Researcher: How does a helical binder cover a strip of leucines, isoleucines and valines while also accommodating the charged side chains along it? That is the problem posed by this site on an HWE histidine kinase domain-containing protein from an unclassified Bradyrhizobium.

The target sequence, possibly a single domain, is MVSAKELRLHIENAKLRELLAQAGMDAAEQKVMEGLQRLLLEELHHRIKNVLATVTAIASQSLRNADSVEHGRAAIEHRLLALGRVHDLLLKTYWTSATLESIVRTAIDPFRQRRAVHC

The starting design, a 73-residue minibinder, is SEAEEIIERAEEVKEEIEEDFEEVIDKFSEVIDMSKNPENVEQLEELKSAAEETRDAAVEILDIIIEFNKKSL

Modelled complex:
């Protein structure tokens, strides 16, 4: 899990290294920038997982207690699936094909498990 | 009253999501502005867009939940 302080320190480091890169240290700056991108990805990944878990829990409670089936149940389910696909696409950008396949499988399974278990 | 609890939780979570994702999106924008490599910028913009889509979808779901439960009151 990446803290906001850790990310801020990396941004400050990148700014200082930009000055050094003007003196011919481009390789070091590139590595710092790659590190910042990795930290932002990890932070985004964590926040998306938290959103999926929290929104799924509230939606499950609401749908279980609701008397109305107006238009919202299907829309909620479709949007939860869309959230899962956004998560899968994010992981695809930064993982090998084998790793990506495993992560996609994992993302789908939590939705099926949560639907069956929580009341 | 249970509908009221769900509405209150959904409103709180919606606010938290908007704040959390605004912070992350701003950080992506800062790093994009600092980057001199077009390929890095493209990747960072894709991640920023994914964050925006996630925020929007989550907020929309919570708004639907809030609407449902308000009609039960």

Modeller: The binder lays two helices along that strip. All structures and outcomes here are computed predictions, and none is an assay result. Each design is built on, and compared with, the best so far, which we call the reference.

Researcher: Binder L44 rests on target Q37, and binder E60 forms a salt bridge with target R79. Does L44→N/E60→M compromise recognition?

Modeller: Yes, predicted recognition suffers, so the reference stands. Both new residues keep the same partners, but methionine cannot pair with arginine's charge. That may be the cost, though the substitutions aren't separated.

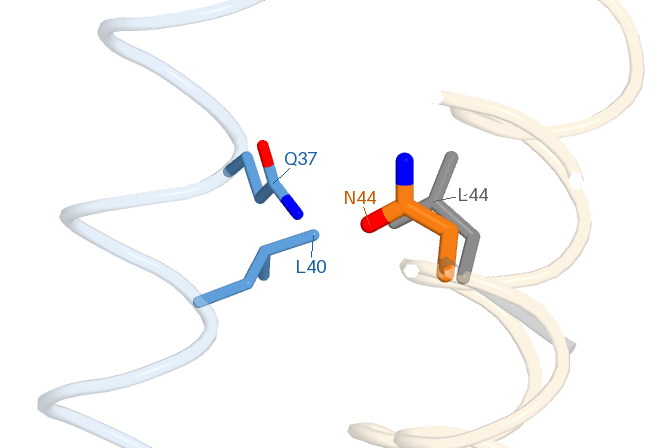
L44→N near target Q37 and L40, with the old side chain gray, the new one orange and target residues blue. Dashes in these pictures mark polar contacts in a single prediction; some don't hold up in repeat predictions, and the text doesn't count them.

Researcher: In the second helix, N40 grazes target Q30 and Q37, and A58 grazes target V51 and V55. Does N40→L/A58→P reduce affinity?

Modeller: Yes, predicted affinity drops sharply, and no reliable pose emerges. Proline is the likelier cause, since it interrupts a helix's backbone hydrogen bonds.

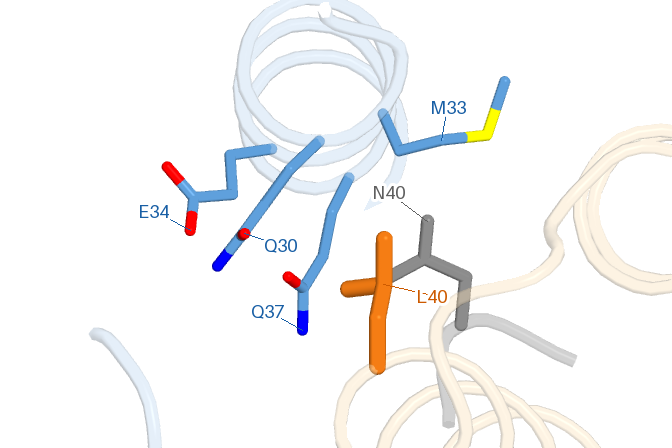
N40→L near target Q30, M33, E34 and Q37.

Researcher: F28 in the first helix lies on target L40 and L44, and L47 in the second on target L41 and Y94. Should I worry that F28→Y/L47→H might wreck binding?

Modeller: No, it is predicted to enhance binding, and this becomes the reference. Y28 keeps the packing and adds hydrogen bonds to the backbone of target L40 and L41, while H47 meets target L41 and L90. Tyrosine plausibly adds a polar anchor to a well-placed ring, though histidine may contribute too.

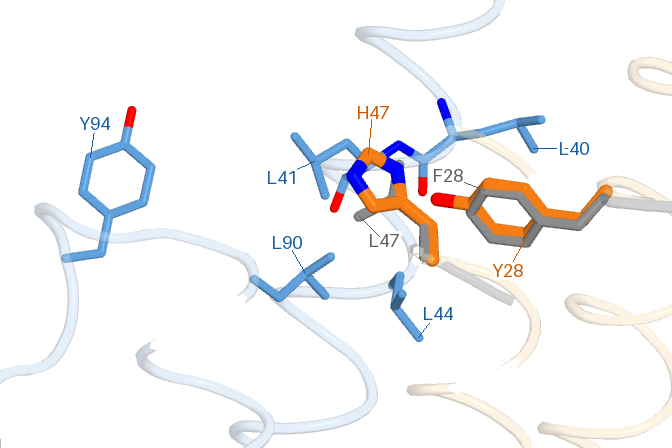
F28→Y/L47→H with target L40, L41, L44, L90 and Y94.

Researcher: A10 just reaches target I58, and loop residue S35 just reaches target M33. Would A10→L/S35→Q be a gain or a loss?

Modeller: A large predicted loss. Both larger residues settle against those partners, but binder I6 loses target Q61 and S62, and binder R9 loses target I58. Leucine may wedge the first helix away.

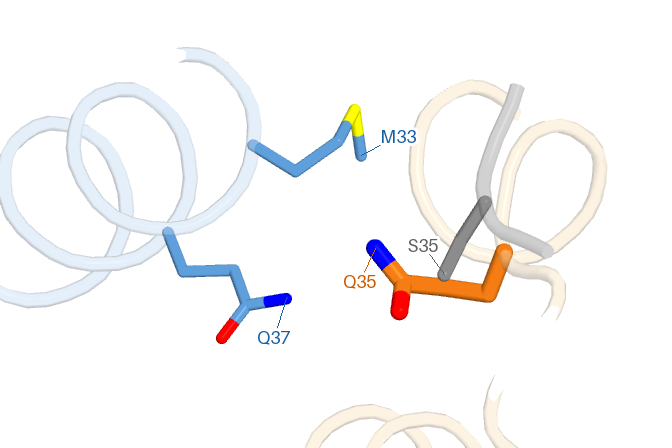
S35→Q near target M33 and Q37.

Researcher: I6 lies against target Q61 and S62, and Y28 has the packing and backbone bonds you described. Does I6→H/Y28→H compromise recognition?

Modeller: Yes, modelled recognition weakens. H6 keeps its partners, but H28 retains only packing on target L40, and binder N69 loses its hydrogen bond to target S62. Histidine probably lacks tyrosine's reach.

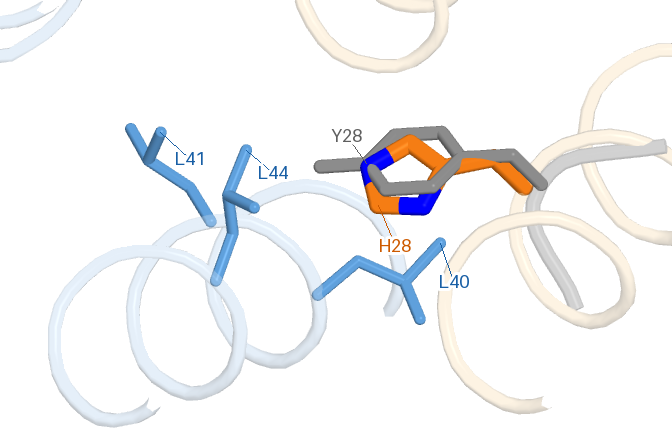
Y28→H with target L40, L41 and L44.

Researcher: Again take I6, on target Q61 and S62, and A58, beside target V51 and V55. Does I6→Q/A58→L reduce affinity?

Modeller: Yes, predicted affinity falls steeply, with no dependable pose. Position 58 may have no room for leucine, but the change at 6 could also matter.

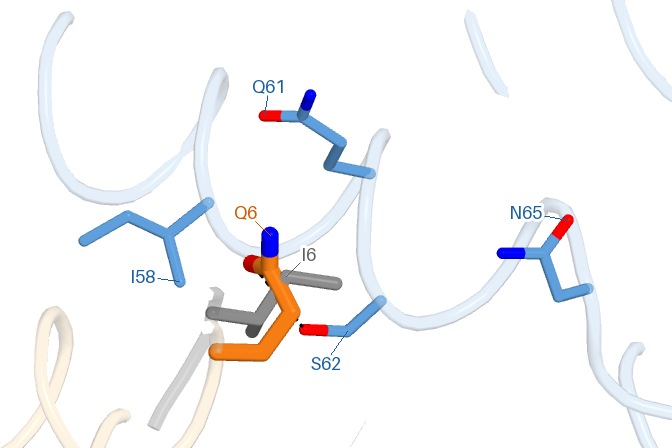
I6→Q near target I58, Q61, S62 and N65.

Researcher: S35 brushes target M33, and N40 brushes target Q30 and Q37. Could S35→A/N40→S wreck binding?

Modeller: No, it seems to leave predicted binding alone, and the reference is kept. The contacts stay just as faint, suggesting these positions contribute little.

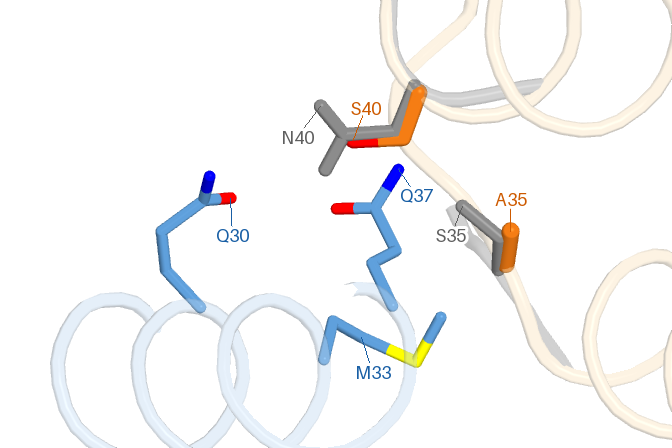
S35→A/N40→S near target Q30, M33 and Q37.

Researcher: V24 sits against target E43, L44 and R47, and F68 against target V69. Is V24→I/F68→S a gain or a loss?

Modeller: A predicted gain, and both are carried forward. I24 keeps the same partners, S68 has no consistent contact, and binder D20 loses its salt bridge to target R47. Isoleucine might fill the space better, but the contacts don't explain the gain.

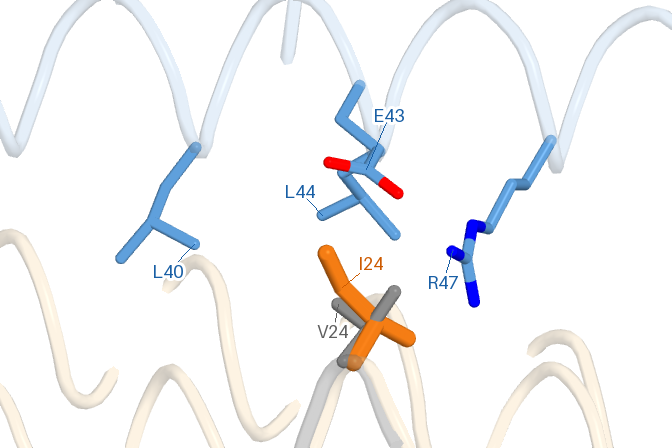
V24→I with target L40, E43, L44 and R47.

Researcher: I24 now holds that spot, and Q43 in the second helix skims target Q37 and T93. Does I24→E/Q43→Y compromise recognition?

Modeller: Yes, computed recognition declines. Y43 leans on target T93. Binder E24 pairs with target R47, as does binder D20 again, but binder E23 loses that pairing. E24 also sits near negatively charged target E43, so repulsion may outweigh the new bridges.

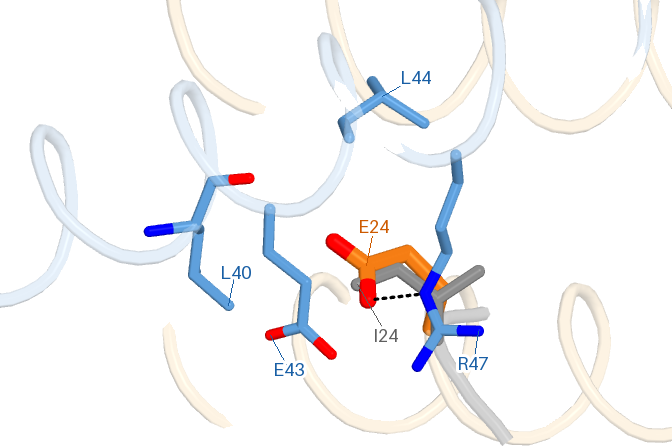
I24→E with target L40, E43, L44 and R47.

Researcher: V31 covers target L40, and A51 covers target L44. Does V31→S/A51→I reduce affinity?

Modeller: Yes, predicted affinity is far lower. S31 hardly reaches target L40, I51 still meets target L44, and binder Y28 loses its backbone bonds. Lost nonpolar cover at 31 or crowding at 51 could be responsible.

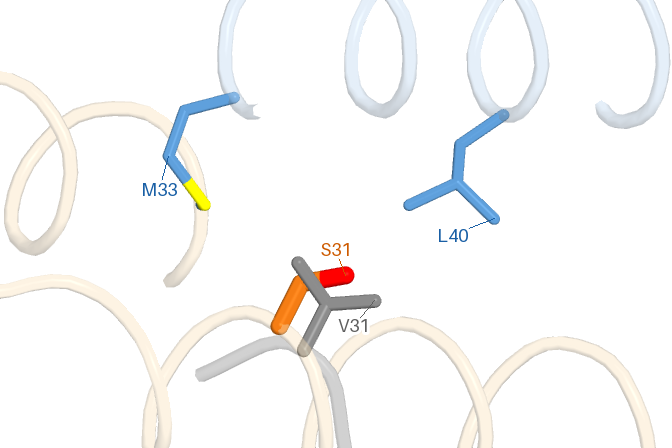
V31→S near target M33 and L40.

Researcher: R9 lies along target I58, and A51 on target L44. Should I worry about R9→A/A51→E?

Modeller: Yes, binding is predicted to worsen greatly, and no credible pose is found. Glutamate would press a larger, charged group against leucine, a likely mismatch, while alanine removes arginine's long packing surface.

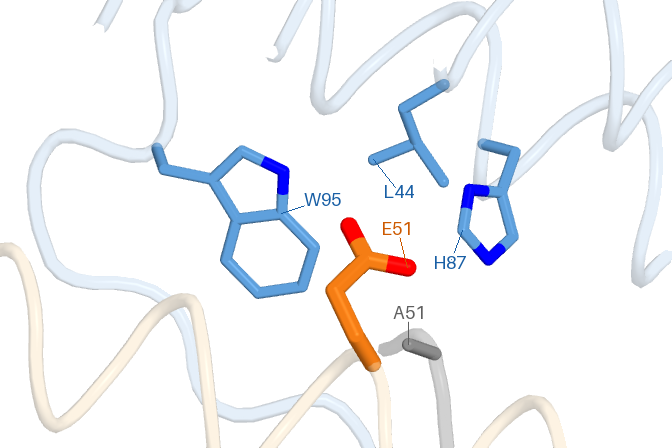
A51→E near target L44, H87 and W95.

Researcher: S35 still grazes target M33, and in this reference N40 rests on target Q37. Is S35→G/N40→D a gain or a loss?

Modeller: Neither, by prediction, so the reference stays. G35 remains marginal and D40 hydrogen-bonds to target Q30. A bond at this edge may merely replace one with water.

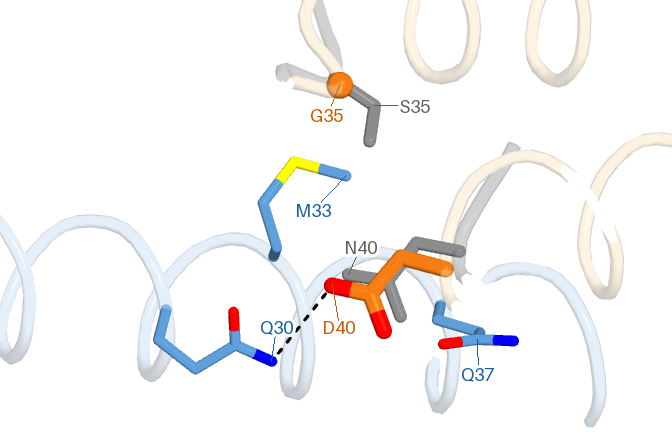
S35→G/N40→D near target Q30, M33 and Q37.

Researcher: K27 lies on target L40 and pairs with target E43, though close to the like charge of target R47. S72 has no lasting contact. Does K27→F/S72→Y compromise recognition?

Modeller: No, predicted recognition is about the same, and neither is adopted. Y72 packs and hydrogen-bonds with target S68, while F27 meets target A4, L7, R8 and I11. Those are entirely different partners, suggesting a changed arrangement, so this doesn't show that lysine is dispensable.

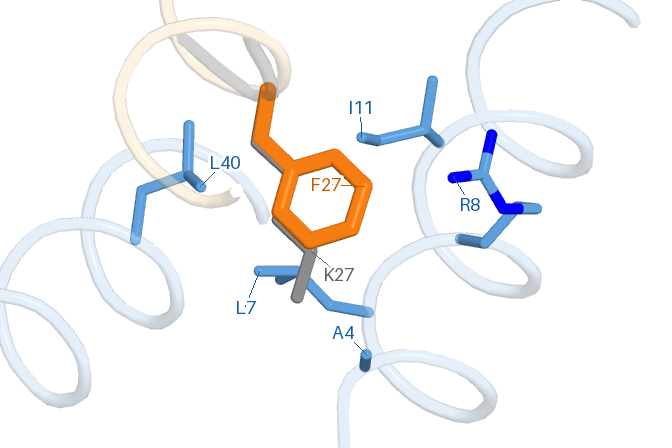
K27→F with target A4, L7, R8, I11 and L40, the old binder overlaid on the new pose.

Researcher: R9 lies along target I58, and Q43 skims target Q37 and T93. Does R9→A/Q43→E reduce affinity?

Modeller: Yes, it reduces predicted affinity. A9 scarcely reaches target I58, binder E43 only brushes target T93 and Y94, and binder K27 loses its salt bridge. Lost packing at 9 may contribute. The decline is milder than with R9→A/A51→E, which casts suspicion on glutamate at 51.

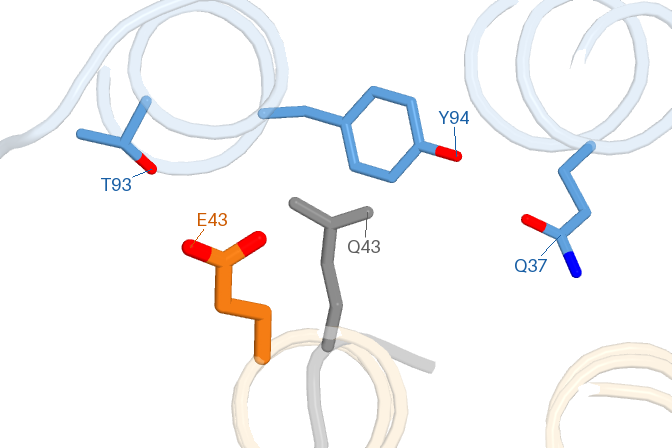
Q43→E near target Q37, T93 and Y94.

Researcher: M34 ends the first helix against target M33, and A57 in the second touches target L83. Might M34→E/A57→L wreck binding?

Modeller: No, it should enhance predicted binding, and this is the new reference. E34 makes no persistent contact, but L57 spans target R79, A82 and L83, and binder E53 gains target V86. Leucine probably fills space that alanine left empty, although its effect isn't isolated.

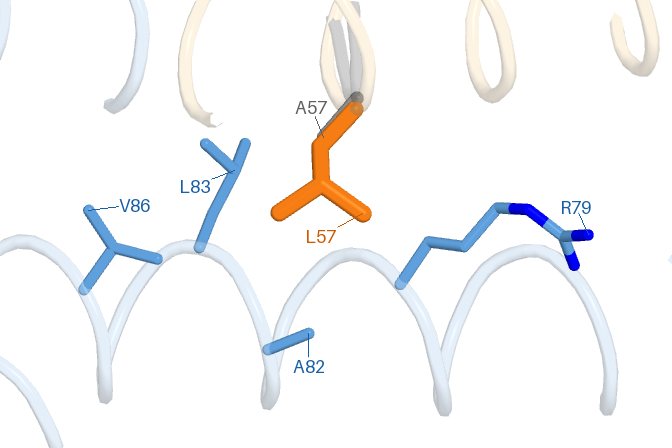
A57→L with target R79, A82, L83 and V86.

Researcher: Q43 now hydrogen-bonds to target Q37, and L57 has the contacts you just named. Is Q43→N/L57→M a gain or a loss?

Modeller: A predicted loss. N43 loses contact, M57 keeps target A82 and L83 but not R79, and binder E53 and I64 lose target V86 and A75, respectively. Asparagine may be too short, and flexible methionine may fit less snugly.

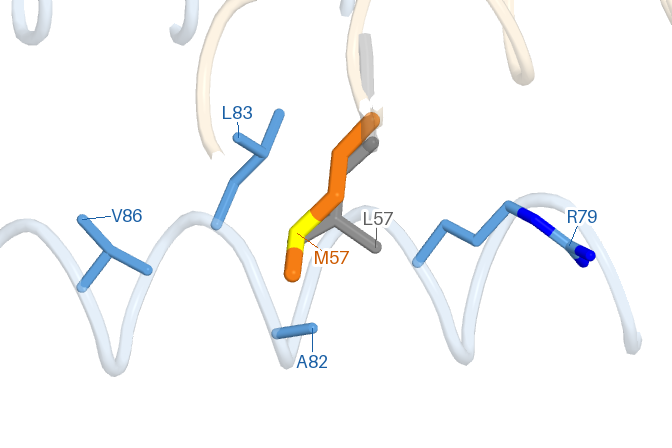
L57→M with target R79, A82, L83 and V86.

Researcher: A58 grazes target V51 and V55, and L62 lies on target V55 and I58. Does A58→G/L62→F compromise recognition?

Modeller: Yes, modelled recognition is poorer. G58 loses contact, F62 adds target T54, and binder S68 loses the contact it has in this reference with target V69. Glycine may loosen the helix, or the ring may shift it.

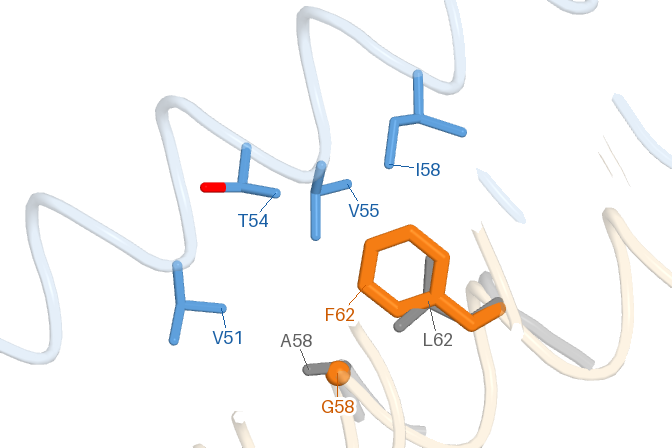
A58→G/L62→F with target V51, T54, V55 and I58.

Researcher: Binder L44 rests on target Q37, and K71 has no regular partner. Does L44→M/K71→Q reduce affinity?

Modeller: No, predicted affinity is essentially unchanged, and the reference stays. M44 keeps that contact and Q71 remains free, so another sizeable nonpolar residue seems adequate at 44.

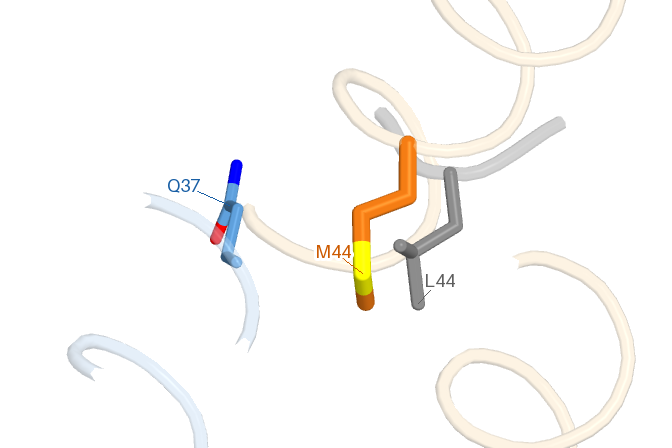
L44→M beside target Q37.

Researcher: N40 brushes target M33 and Q37, and I61 nestles among target V55, I76, R79 and L80. Should I worry about N40→Q/I61→D?

Modeller: Yes, binding is predicted to worsen. Q40 hydrogen-bonds to target Q37 and the backbone of target M33, but D61 leaves the cluster for target H78, and binder H47 and A50 lose target L90. Aspartate probably cannot occupy that nonpolar patch, shifting the second helix.

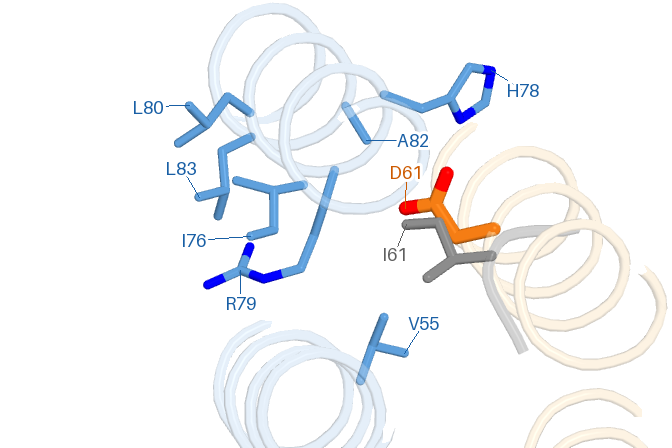
I61→D with target V55, I76, H78, R79, L80, A82 and L83.

Researcher: Which design is best overall?

Modeller: The one carrying V24→I/F28→Y/M34→E/L47→H/A57→L/F68→S. Its predicted binding is far better than the start's, and its interface is modelled with confidence.

Its sequence is SEAEEIIERAEEVKEEIEEDFEEIIDKYSEVIDESKNPENVEQLEEHKSAAEETRDLAVEILDIIIESNKKSL

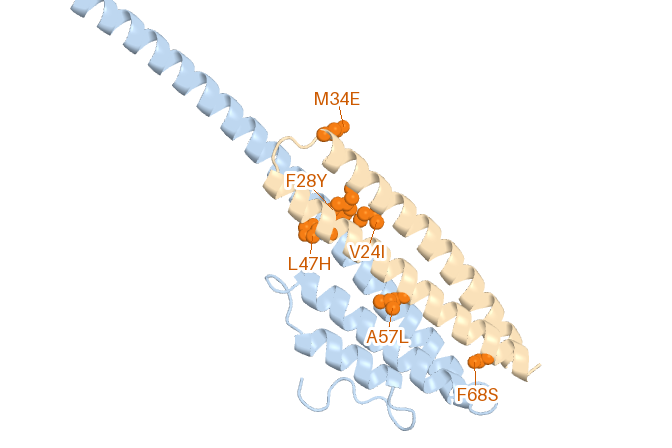
The whole final complex, with the target pale blue, the binder pale orange and side chains that differ from the start as orange spheres.

Researcher: What does this target want from a binder?

Modeller: The predictions favor well-fitted nonpolar packing from both helices, though paired substitutions leave individual credit uncertain. On the first helix, that means I6, V13, I17, F21, I24, V31 and the long chain of R9, with Y28 both packing and bonding to the target backbone. On the second, it means L57, I61, L62, I64 and I65, with H47 beside target L41 and L90.

The favored design keeps complementary charges alongside: binder E23, K27 and E60 face target R47, E43 and R79, respectively. Positions 35 and 40 tolerate small replacements, while alanine looks safest at 10, 51 and 58. The predictions argue against extra bulk at those alanines, proline or glycine at 58, and acidic residues at 24, 51 or 61.